The starting design was a nanobody (VHH) modelled against bacterial 2-C-methyl-D-erythritol 2,4-cyclodiphosphate synthase. It lay across a patch of helices and loops, using all three CDRs and part of its framework. All structures and binding effects here were computed, not measured, and may be mistaken.

Target sequence: MAHSDGDVLLHALCDAMLGAAKMGDIGRHFPDTSSDYKNIDSKILLAQTNELIAAKNYRVGNLDVTVAAQQPKLKPFIPEMEETIARILGIDVDAVSIKATTTEQLGFEGREEGISVHAVVLLETLS

Starting binder sequence: QVQLQESGGGLVQAGGSLRLSCAASRSISSFNSMNWYRQPPGMQRELVATILRSGLTAYADSVKGRFTISRDRARNTVYLQMNSLKPEDTGVYYCNALELDLEEPVSLYYWGQGTQVTVSS

Predicted starting complex, target first:
């Protein structure tokens, strides 16, 4: 996935996974000096993040992502994104939910410049 | 101390193949991933392939279908088979190991010296 909006989504998901595992944020695990995580394919970043939480005996149980933008361009791509995420994480696609919404009056800022992604991840212990 | 030594780089014509090797001084099964990065001339280093502890692999879109990462646990060696090479694949290729320090936690990175790959048109 090379689209910048999809990259923001996948980065937010990785942060949520690490945070839920009490592993800090992306920067602790993909620092600029070792690798520039902004130059890493976001699908690879997700796969590596999933390996890290597995090392702490976690897997993703389900996840919920909300993308908020003035002009969300992601809606036609949501099913493909859900399937890609599910495949990388090794979970049922029914456990992956991505929603897009308009930021109509949030914060009284009517700019098209931003995208806000909120990711919530439920982790389960590996058996 | 972890030491990683790359080999197999060189000059090759477009369309050709090369196989890179990375010998590790410690069991490669102890790392969370083994990776190949490349640094094209005048650009920042980019991750091109990863093999996770589980054996799962992933690739950057630019090399998918042409490059294959694999490992030989008995020889403590990771490979990158590069086929259908293009001039754009020119760069220094680095072997990298990622190890999770569970006590912090934090990810630790170990780097090889790099091996030059030059693809002529």
């Amino acid at each position: 996935m090379a689209h910048s909006d999809g990259d923001v989504l996948l980065h937010a998901l990785c942060d949520a996974m690490l945070g839920a595992a009490k592993m800090g944020d992306i920067g602790r695990h993909f620092p600029d000096t070792s690798s520039d995580y902004k130059n890493i394919d976001s699908k690879i970043l997700l796969a590596q993040t999933n390996e890290l939480i597995a090392a702490k005996n976690y897997r993703v149980g389900n996840l919920d992502v909300t993308v908020a933008a003035q002009q969300p361009k992601l809606k036609p791509f949501i099913p493909e994104m859900e399937e890609t995420i599910a495949r990388i994480l090794g979970i049922d696609v029914d456990a992956v939910s991505i929603k897009a919404t308009t930021t109509e009056q949030l914060g009284f800022e009517g700019r098209e410049e931003g995208i806000s992604v909120h990711a919530v991840v439920l982790l389960e212990t590996l058996s | 101390q972890v030491q990683l030594q790359e080999s197999g780089g060189g000059l090759v014509q477009a369309g050709g193949s090369l196989r890179l090797s990375c010998a590790a001084s410690r069991s490669i099964s102890s790392f969370n991933s083994m990776n190949w990065y490349r640094q094209p001339p005048g650009m920042q280093r980019e991750l091109v392939a990863t093999i996770l502890r589980s054996g799962l692999t992933a690739y950057a879109d630019s090399v998918k279908g042409r490059f294959t990462i694999s490992r030989d646990r008995a020889r403590n060696t990771v490979y990158l088979q590069m086929n259908s090479l293009k001039p754009e694949d020119t760069g220094v290729y680095y072997c990298n190991a990622l190890e999770l320090d569970l006590e912090e936690p934090v990810s630790l990175y170990y780097w090889g010296q790099g091996t030059q790959v030059t693809v002529s048109s």

Numbering runs sequentially along each chain, with no antibody scheme. CDR1 and CDR2 faced the target helix carrying I44, Q48, E51 and L52, while CDR3 reached target M23, R28, H29 and K56. Each candidate was made from the running best and compared with it. Changed positions belong to the binder, and the residues they touched to the target.

The first candidate changed S to A at position 33, L to A at position 52 and Y to H at position 109. S33 had grazed Q48, binder L52 had rested on A47, Q48 and E51, and Y109 had lain against H29 and P31, hydrogen bonding to the H29 backbone. With these tried, binding dropped sharply, per model. No reliable pose emerged. Shrinking two packing side chains may have cost too much contact.

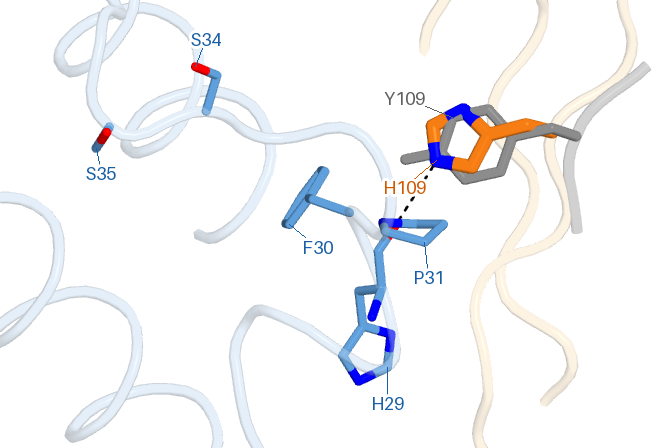
Y to H at position 109 near target H29 and P31, with the old side chain gray, the new one orange and target residues blue. Dashes in these pictures mark polar contacts in a single prediction; only those that persist from model to model count as bonds in the text.

Next came L to E at position 102, P to N at position 105 and V to Y at position 106. L102 had touched K56, P105 had met M23 and bonded to R28 through its backbone, and V106 had only brushed R28 and H29. For this trio, predicted binding was higher, and it became the running best. N105 kept the proline's contacts and added a hydrogen bond to K56, as did the E102 backbone, while Y106 lay against R28. Binder N32 gained a bond to target E51, though binder Y109 eased off target H29. A fuller hold on K56 and R28 probably helped.

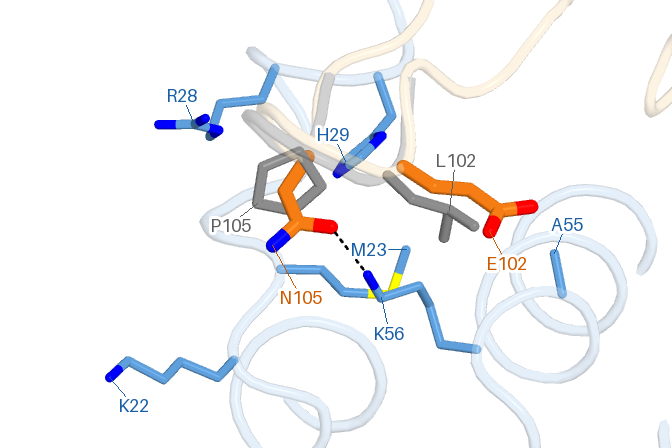
P to N at position 105 and L to E at position 102, near target M23, R28 and K56.

S to D at position 107 replaced a serine that sat against H29, hydrogen bonded to it, and paired backbone to backbone with R28. When it came to this change, predicted binding got far worse. The binder could not be placed with confidence. A larger, charged group may not have fitted so close to the target backbone.

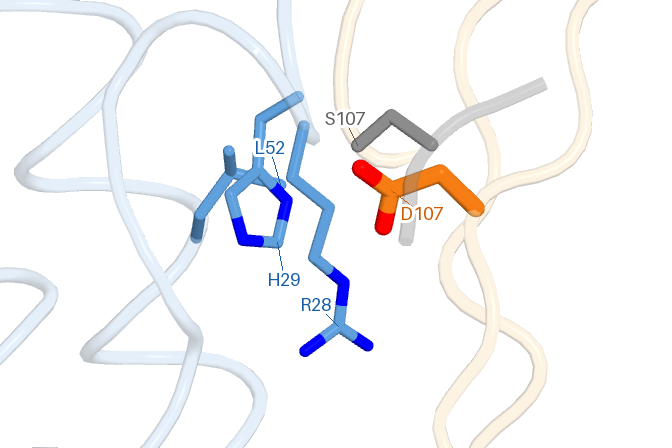
S to D at position 107, beside target R28 and H29.

Another candidate combined Y to N at position 59, Y to H at position 106 and S to R at position 107. Y59 had skimmed D41 and I44, Y106 had leaned on R28, and S107 had bonded to R28 and H29. Assuming the binder acquired all three, the complex was expected to be much less stable. No dependable pose was found. A long, positive arginine beside target R28 was a plausible cause, though it was not tested alone.

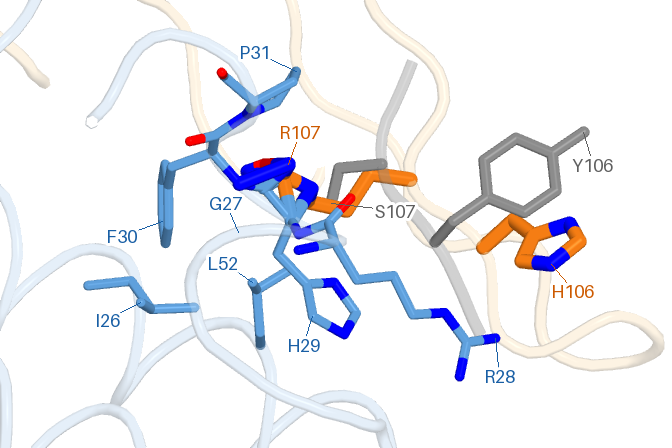
S to R at position 107 and Y to H at position 106, near target R28, H29 and F30.

S to V at position 107 altered only the serine that held R28 and H29. Under this change, predicted affinity went down steeply, and the binder's placement became uncertain. Valine is uncharged, so charge alone could not explain this position's sensitivity. The site seemed to need serine's small size, its hydroxyl, or both.

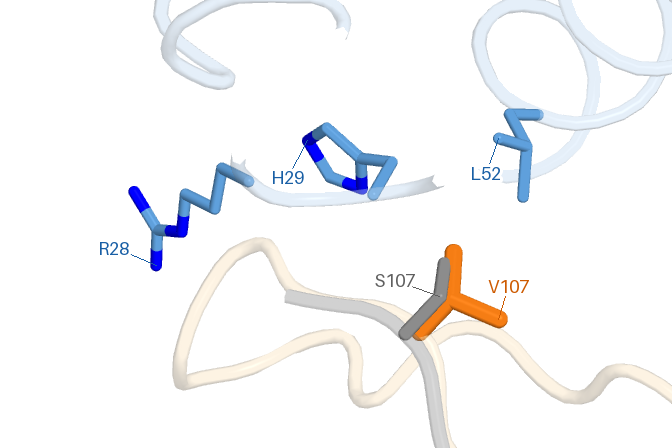
S to V at position 107, beside target R28, H29 and L52.

Then came L to A at position 52, N to L at position 105 and Y to M at position 106. Binder L52 had covered A47, Q48 and E51, N105 had engaged M23, R28 and K56, and Y106 had touched R28. Once these were tried, modelled binding fell a long way. A52 reached only E51, L105 touched K56 without a hydrogen bond, and M106 found no lasting partner. Binder T50 also lost its bond to target Q48. Both CDR2 and CDR3 appeared to have loosened.

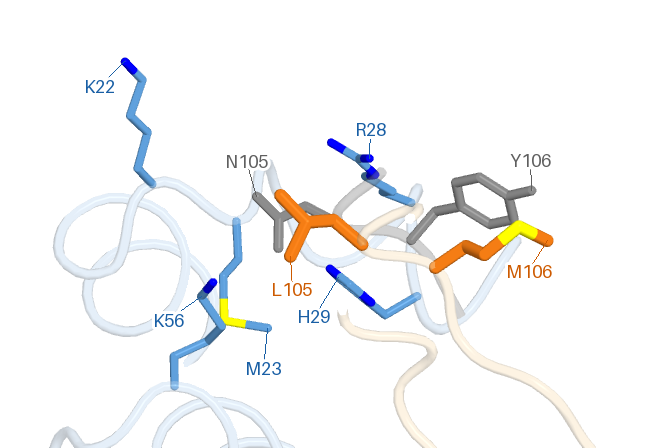
N to L at position 105 and Y to M at position 106, near target M23, R28 and K56.

L to M at position 98 changed a CDR3 residue that had rested on F30. For this change, computed binding was higher, and M98 was carried forward. The methionine reached Q48. In the framework, binder Y37 met target Y37, and binder Q44 touched target D36 and bonded to the target Y37 backbone, while binder N32 left target L52. The flexible, unbranched side chain may have let the whole binder settle differently.

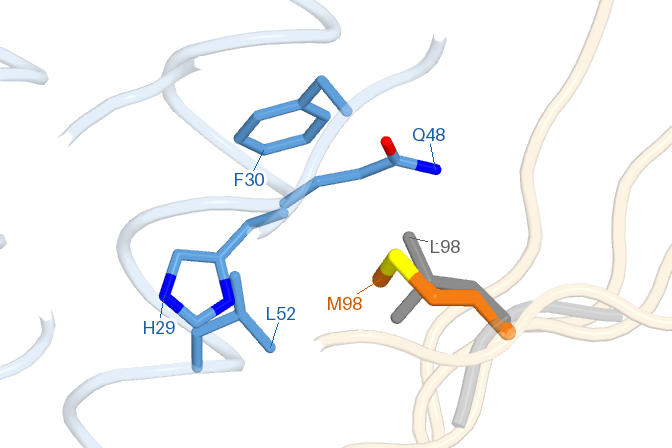
L to M at position 98, among target F30, Q48 and L52.

The next candidate carried N to I at position 32, L to M at position 56 and A to M at position 58. N32 had touched and hydrogen bonded to E51, L56 had barely reached A47, and A58 had sat on I44. When it came to this set, predicted binding got better, making it the running best. I32 lay against target E51 and L52, M58 spanned K43 and I44, and M56 stayed peripheral. Binder R53 and S54 picked up target E51, although some contacts went, including the salt bridge from binder D61 to target K43. Broader nonpolar cover of the helix probably outweighed the losses.

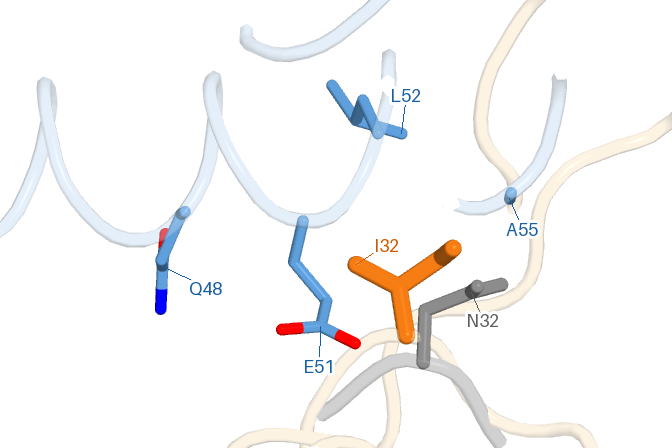
N to I at position 32, facing target E51 and L52.

R to S at position 53 removed a long side chain that had lain along E51 and A55. Assuming the binder took this change, the complex was predicted to be about as stable as before, and the running best stood. S53 hydrogen bonded to E51, perhaps making up for the lost packing.

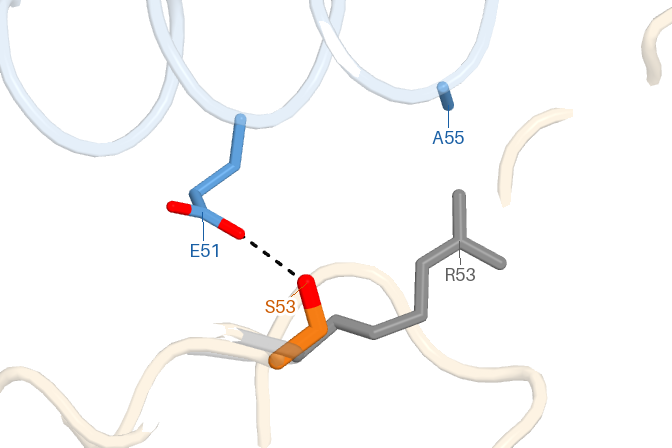
R to S at position 53, near target E51 and A55.

N to D at position 35, L to R at position 52 and R to E at position 53 came together. N35 had bonded to Q48, binder L52 had covered A47, Q48 and E51, and R53 had touched E51 and A55. Under these changes, computed affinity went far down, with no trustworthy pose. Burying new charges against the helix, or placing an acid near target E51, could have been responsible.

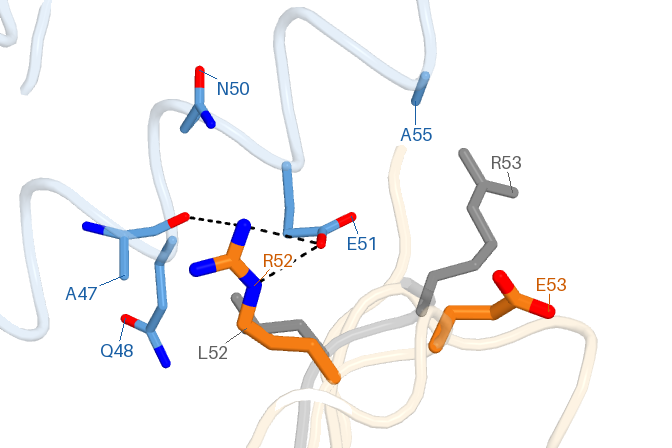
L to R at position 52 and R to E at position 53, along target A47, Q48 and E51.

A further candidate had T to N at position 50, L to V at position 100 and S to R at position 107. T50 had bonded to Q48, L100 had nestled among target M23, L52 and K56, and S107 had held R28 and H29. With this combination tried, binding dropped heavily, per model. The pose was unresolved. Crowding at position 107 would fit the earlier results, though the other changes may have contributed.

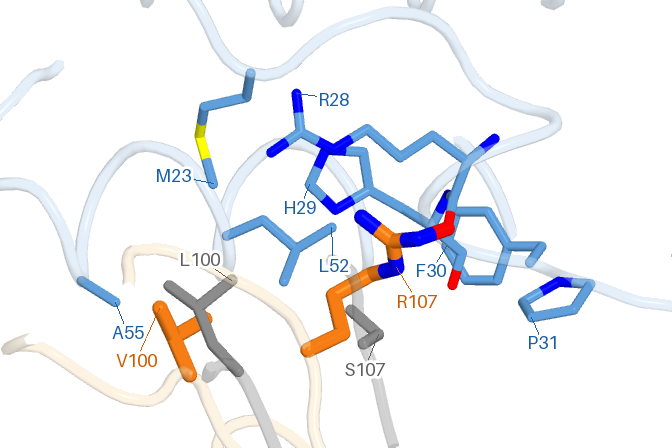
S to R at position 107 and L to V at position 100, near target M23, H29 and L52.

R to A at position 53 trimmed the arginine touching E51 and A55 to a methyl group. For this change, predicted binding was essentially steady, and R53 stayed. A53 still touched E51. Together with the serine result, this suggested that arginine's charge and reach added little, even next to an acid.

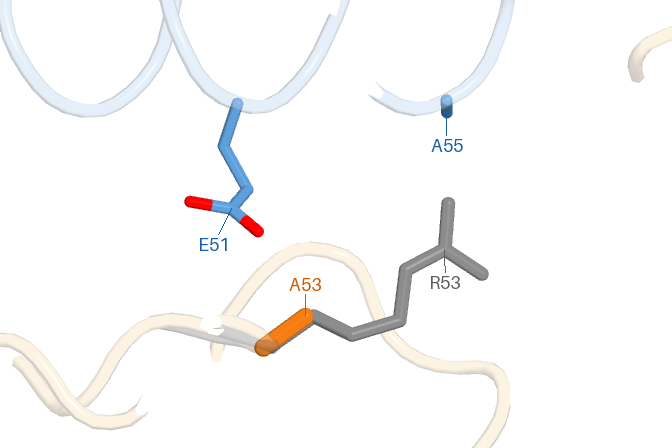
R to A at position 53, beside target E51 and A55.

I to Y at position 32 was joined by R to I at position 53 and S to R at position 107. I32 had met target E51 and L52, R53 had met E51 and A55, and S107 had bonded to R28 and H29. When it came to these three, modelled binding got much worse. No clear pose remained. R107 was again a suspect, though tyrosine's bulk could also have interfered.

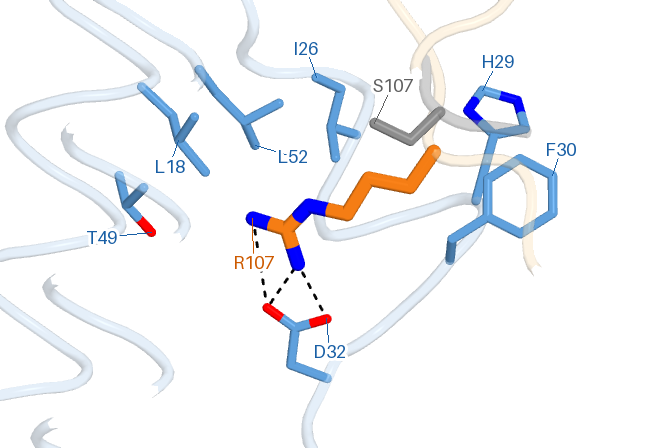
S to R at position 107, among target I26, H29, F30 and L52.

Next were I to S at position 32, N to S at position 35 and Y to E at position 106. I32 had leaned on target E51 and L52, N35 had bonded to Q48, and Y106 had covered R28. Assuming the binder acquired these, the complex was expected to be less stable. Both serines scarcely reached the helix, probably being too short. E106 still touched R28 but formed no salt bridge, and CDR3 lost hydrogen bonds to target K22, R28 and K56.

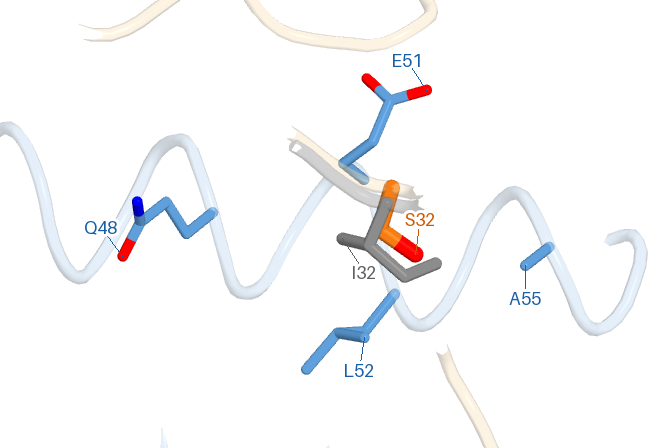
I to S at position 32, facing target Q48, E51 and L52.

Another set was S to D at position 54, Y to N at position 106 and S to G at position 107. S54 had hydrogen bonded to E51, Y106 had rested on R28, and S107 had engaged R28 and H29. Under this set, predicted affinity went down. D54 put a negative charge near E51, and N106 stayed against R28. G107 bonded to H29 through its backbone but lost the pairing with R28. Repulsion and a slacker loop were likely causes.

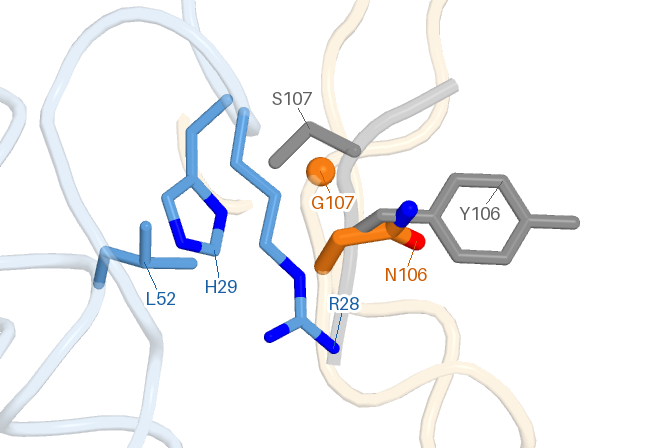
S to G at position 107 and Y to N at position 106, beside target R28 and H29.

L to W at position 52 came with S to E at position 54 and Y to D at position 109. Binder L52 had sat on A47, Q48 and E51, S54 had bonded to E51, and Y109 had touched H29 and bonded to its backbone. When these were tried, binding fell steeply, per model. Without a credible pose, tryptophan's bulk, repulsion from E51 and the missing tyrosine ring all remained possible explanations.

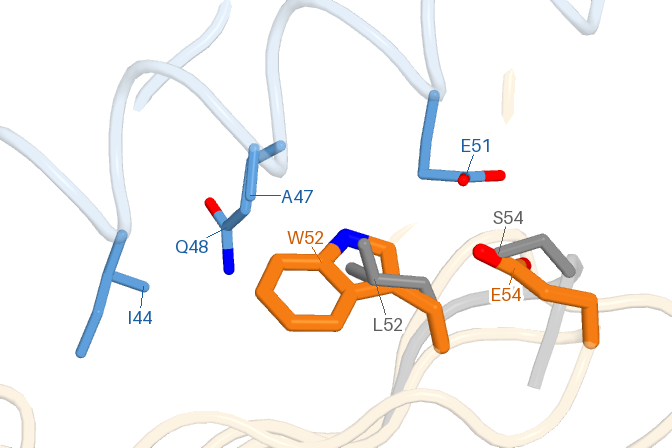
L to W at position 52 and S to E at position 54, along target A47, Q48 and E51.

Then followed I to V at position 32, L to S at position 52 and L to M at position 100. I32 had touched target E51 and L52, binder L52 had covered A47, Q48 and E51, and L100 had met target M23, L52 and K56. For this candidate, predicted binding was far lower. V32 kept its partners, and M100 traded target L52 for A55. S52 bonded to E51 but left A47 and Q48, and binder R53 and S54 each lost a contact with target E51. Losing leucine's cover of the helix plausibly unsettled CDR2.

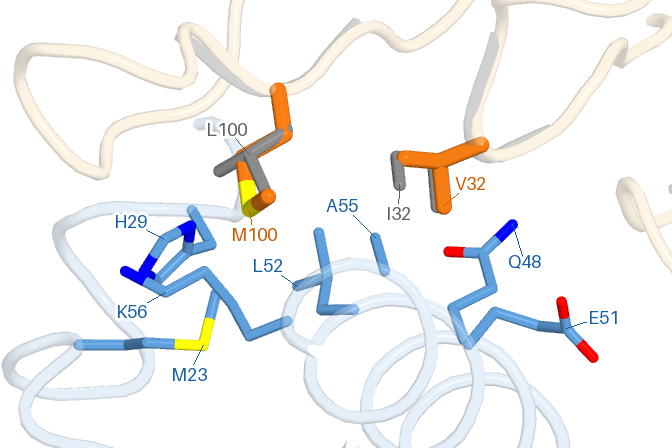
L to M at position 100 and I to V at position 32, near target M23, E51, L52 and K56.

S to N at position 33 was combined with T to I at position 50 and L to P at position 52. S33 had grazed Q48, T50 had hydrogen bonded to it, and binder L52 had lain across A47, Q48 and E51. When it came to these changes, computed binding got far worse. N33 stayed marginal, I50 touched Q48 without bonding, and P52 reached only E51. Binder M58 gained target A47, but binder N35 lost its bond to target Q48. Depriving that glutamine of polar partners probably hurt, and proline may have distorted CDR2.

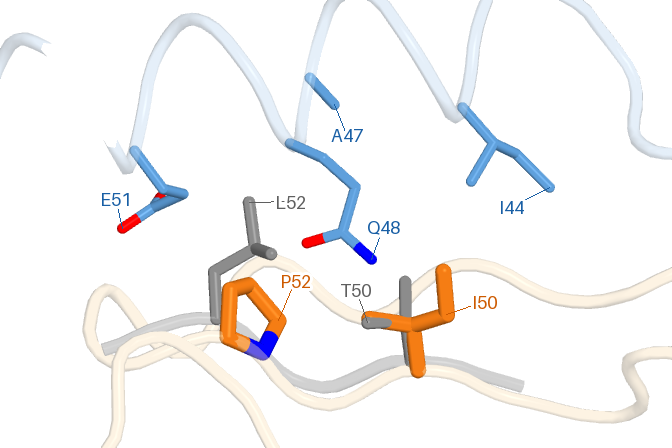
L to P at position 52 and T to I at position 50, near target I44, Q48 and E51.

The best design overall carried I32, M56, M58, M98, E102, N105 and Y106. It was predicted to bind far better than the start, with a confidently modelled interface.

Final binder sequence: QVQLQESGGGLVQAGGSLRLSCAASRSISSFISMNWYRQPPGMQRELVATILRSGMTMYADSVKGRFTISRDRARNTVYLQMNSLKPEDTGVYYCNAMELDEEENYSLYYWGQGTQVTVSS

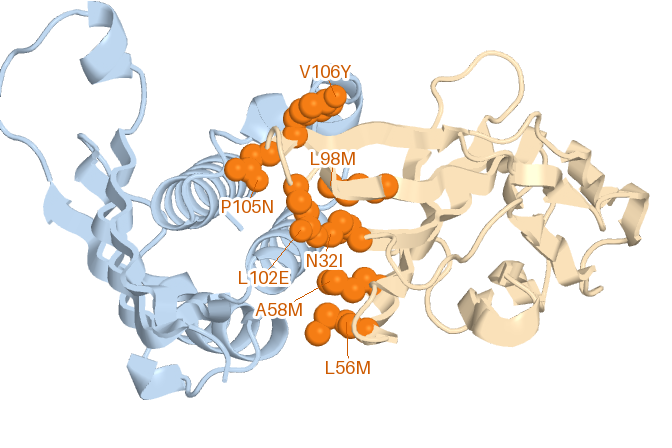
The final complex, with the target pale blue, the binder pale orange and side chains that differ from the start as orange spheres.

Along the target helix, the predictions favored medium-sized nonpolar side chains around a polar center. Binder I32, L47, L52, M58, M98 and L100 supplied the packing, while N35 and T50 hydrogen bonded to target Q48 and neutral S54 to target E51. In CDR3 they favored a small serine at position 107 against target R28 and H29, a polar N105 reaching target K56, and tyrosines at positions 106 and 109. Binder position 53 tolerated smaller residues.

The predictions disfavored replacing binder S107, and every candidate that replaced binder L52, put an acid at position 54 or removed a hydrogen-bond partner of target Q48 also fared worse. Only positions 53, 98 and 107 were changed alone, so the other preferences were inferred from grouped changes and modelled contacts.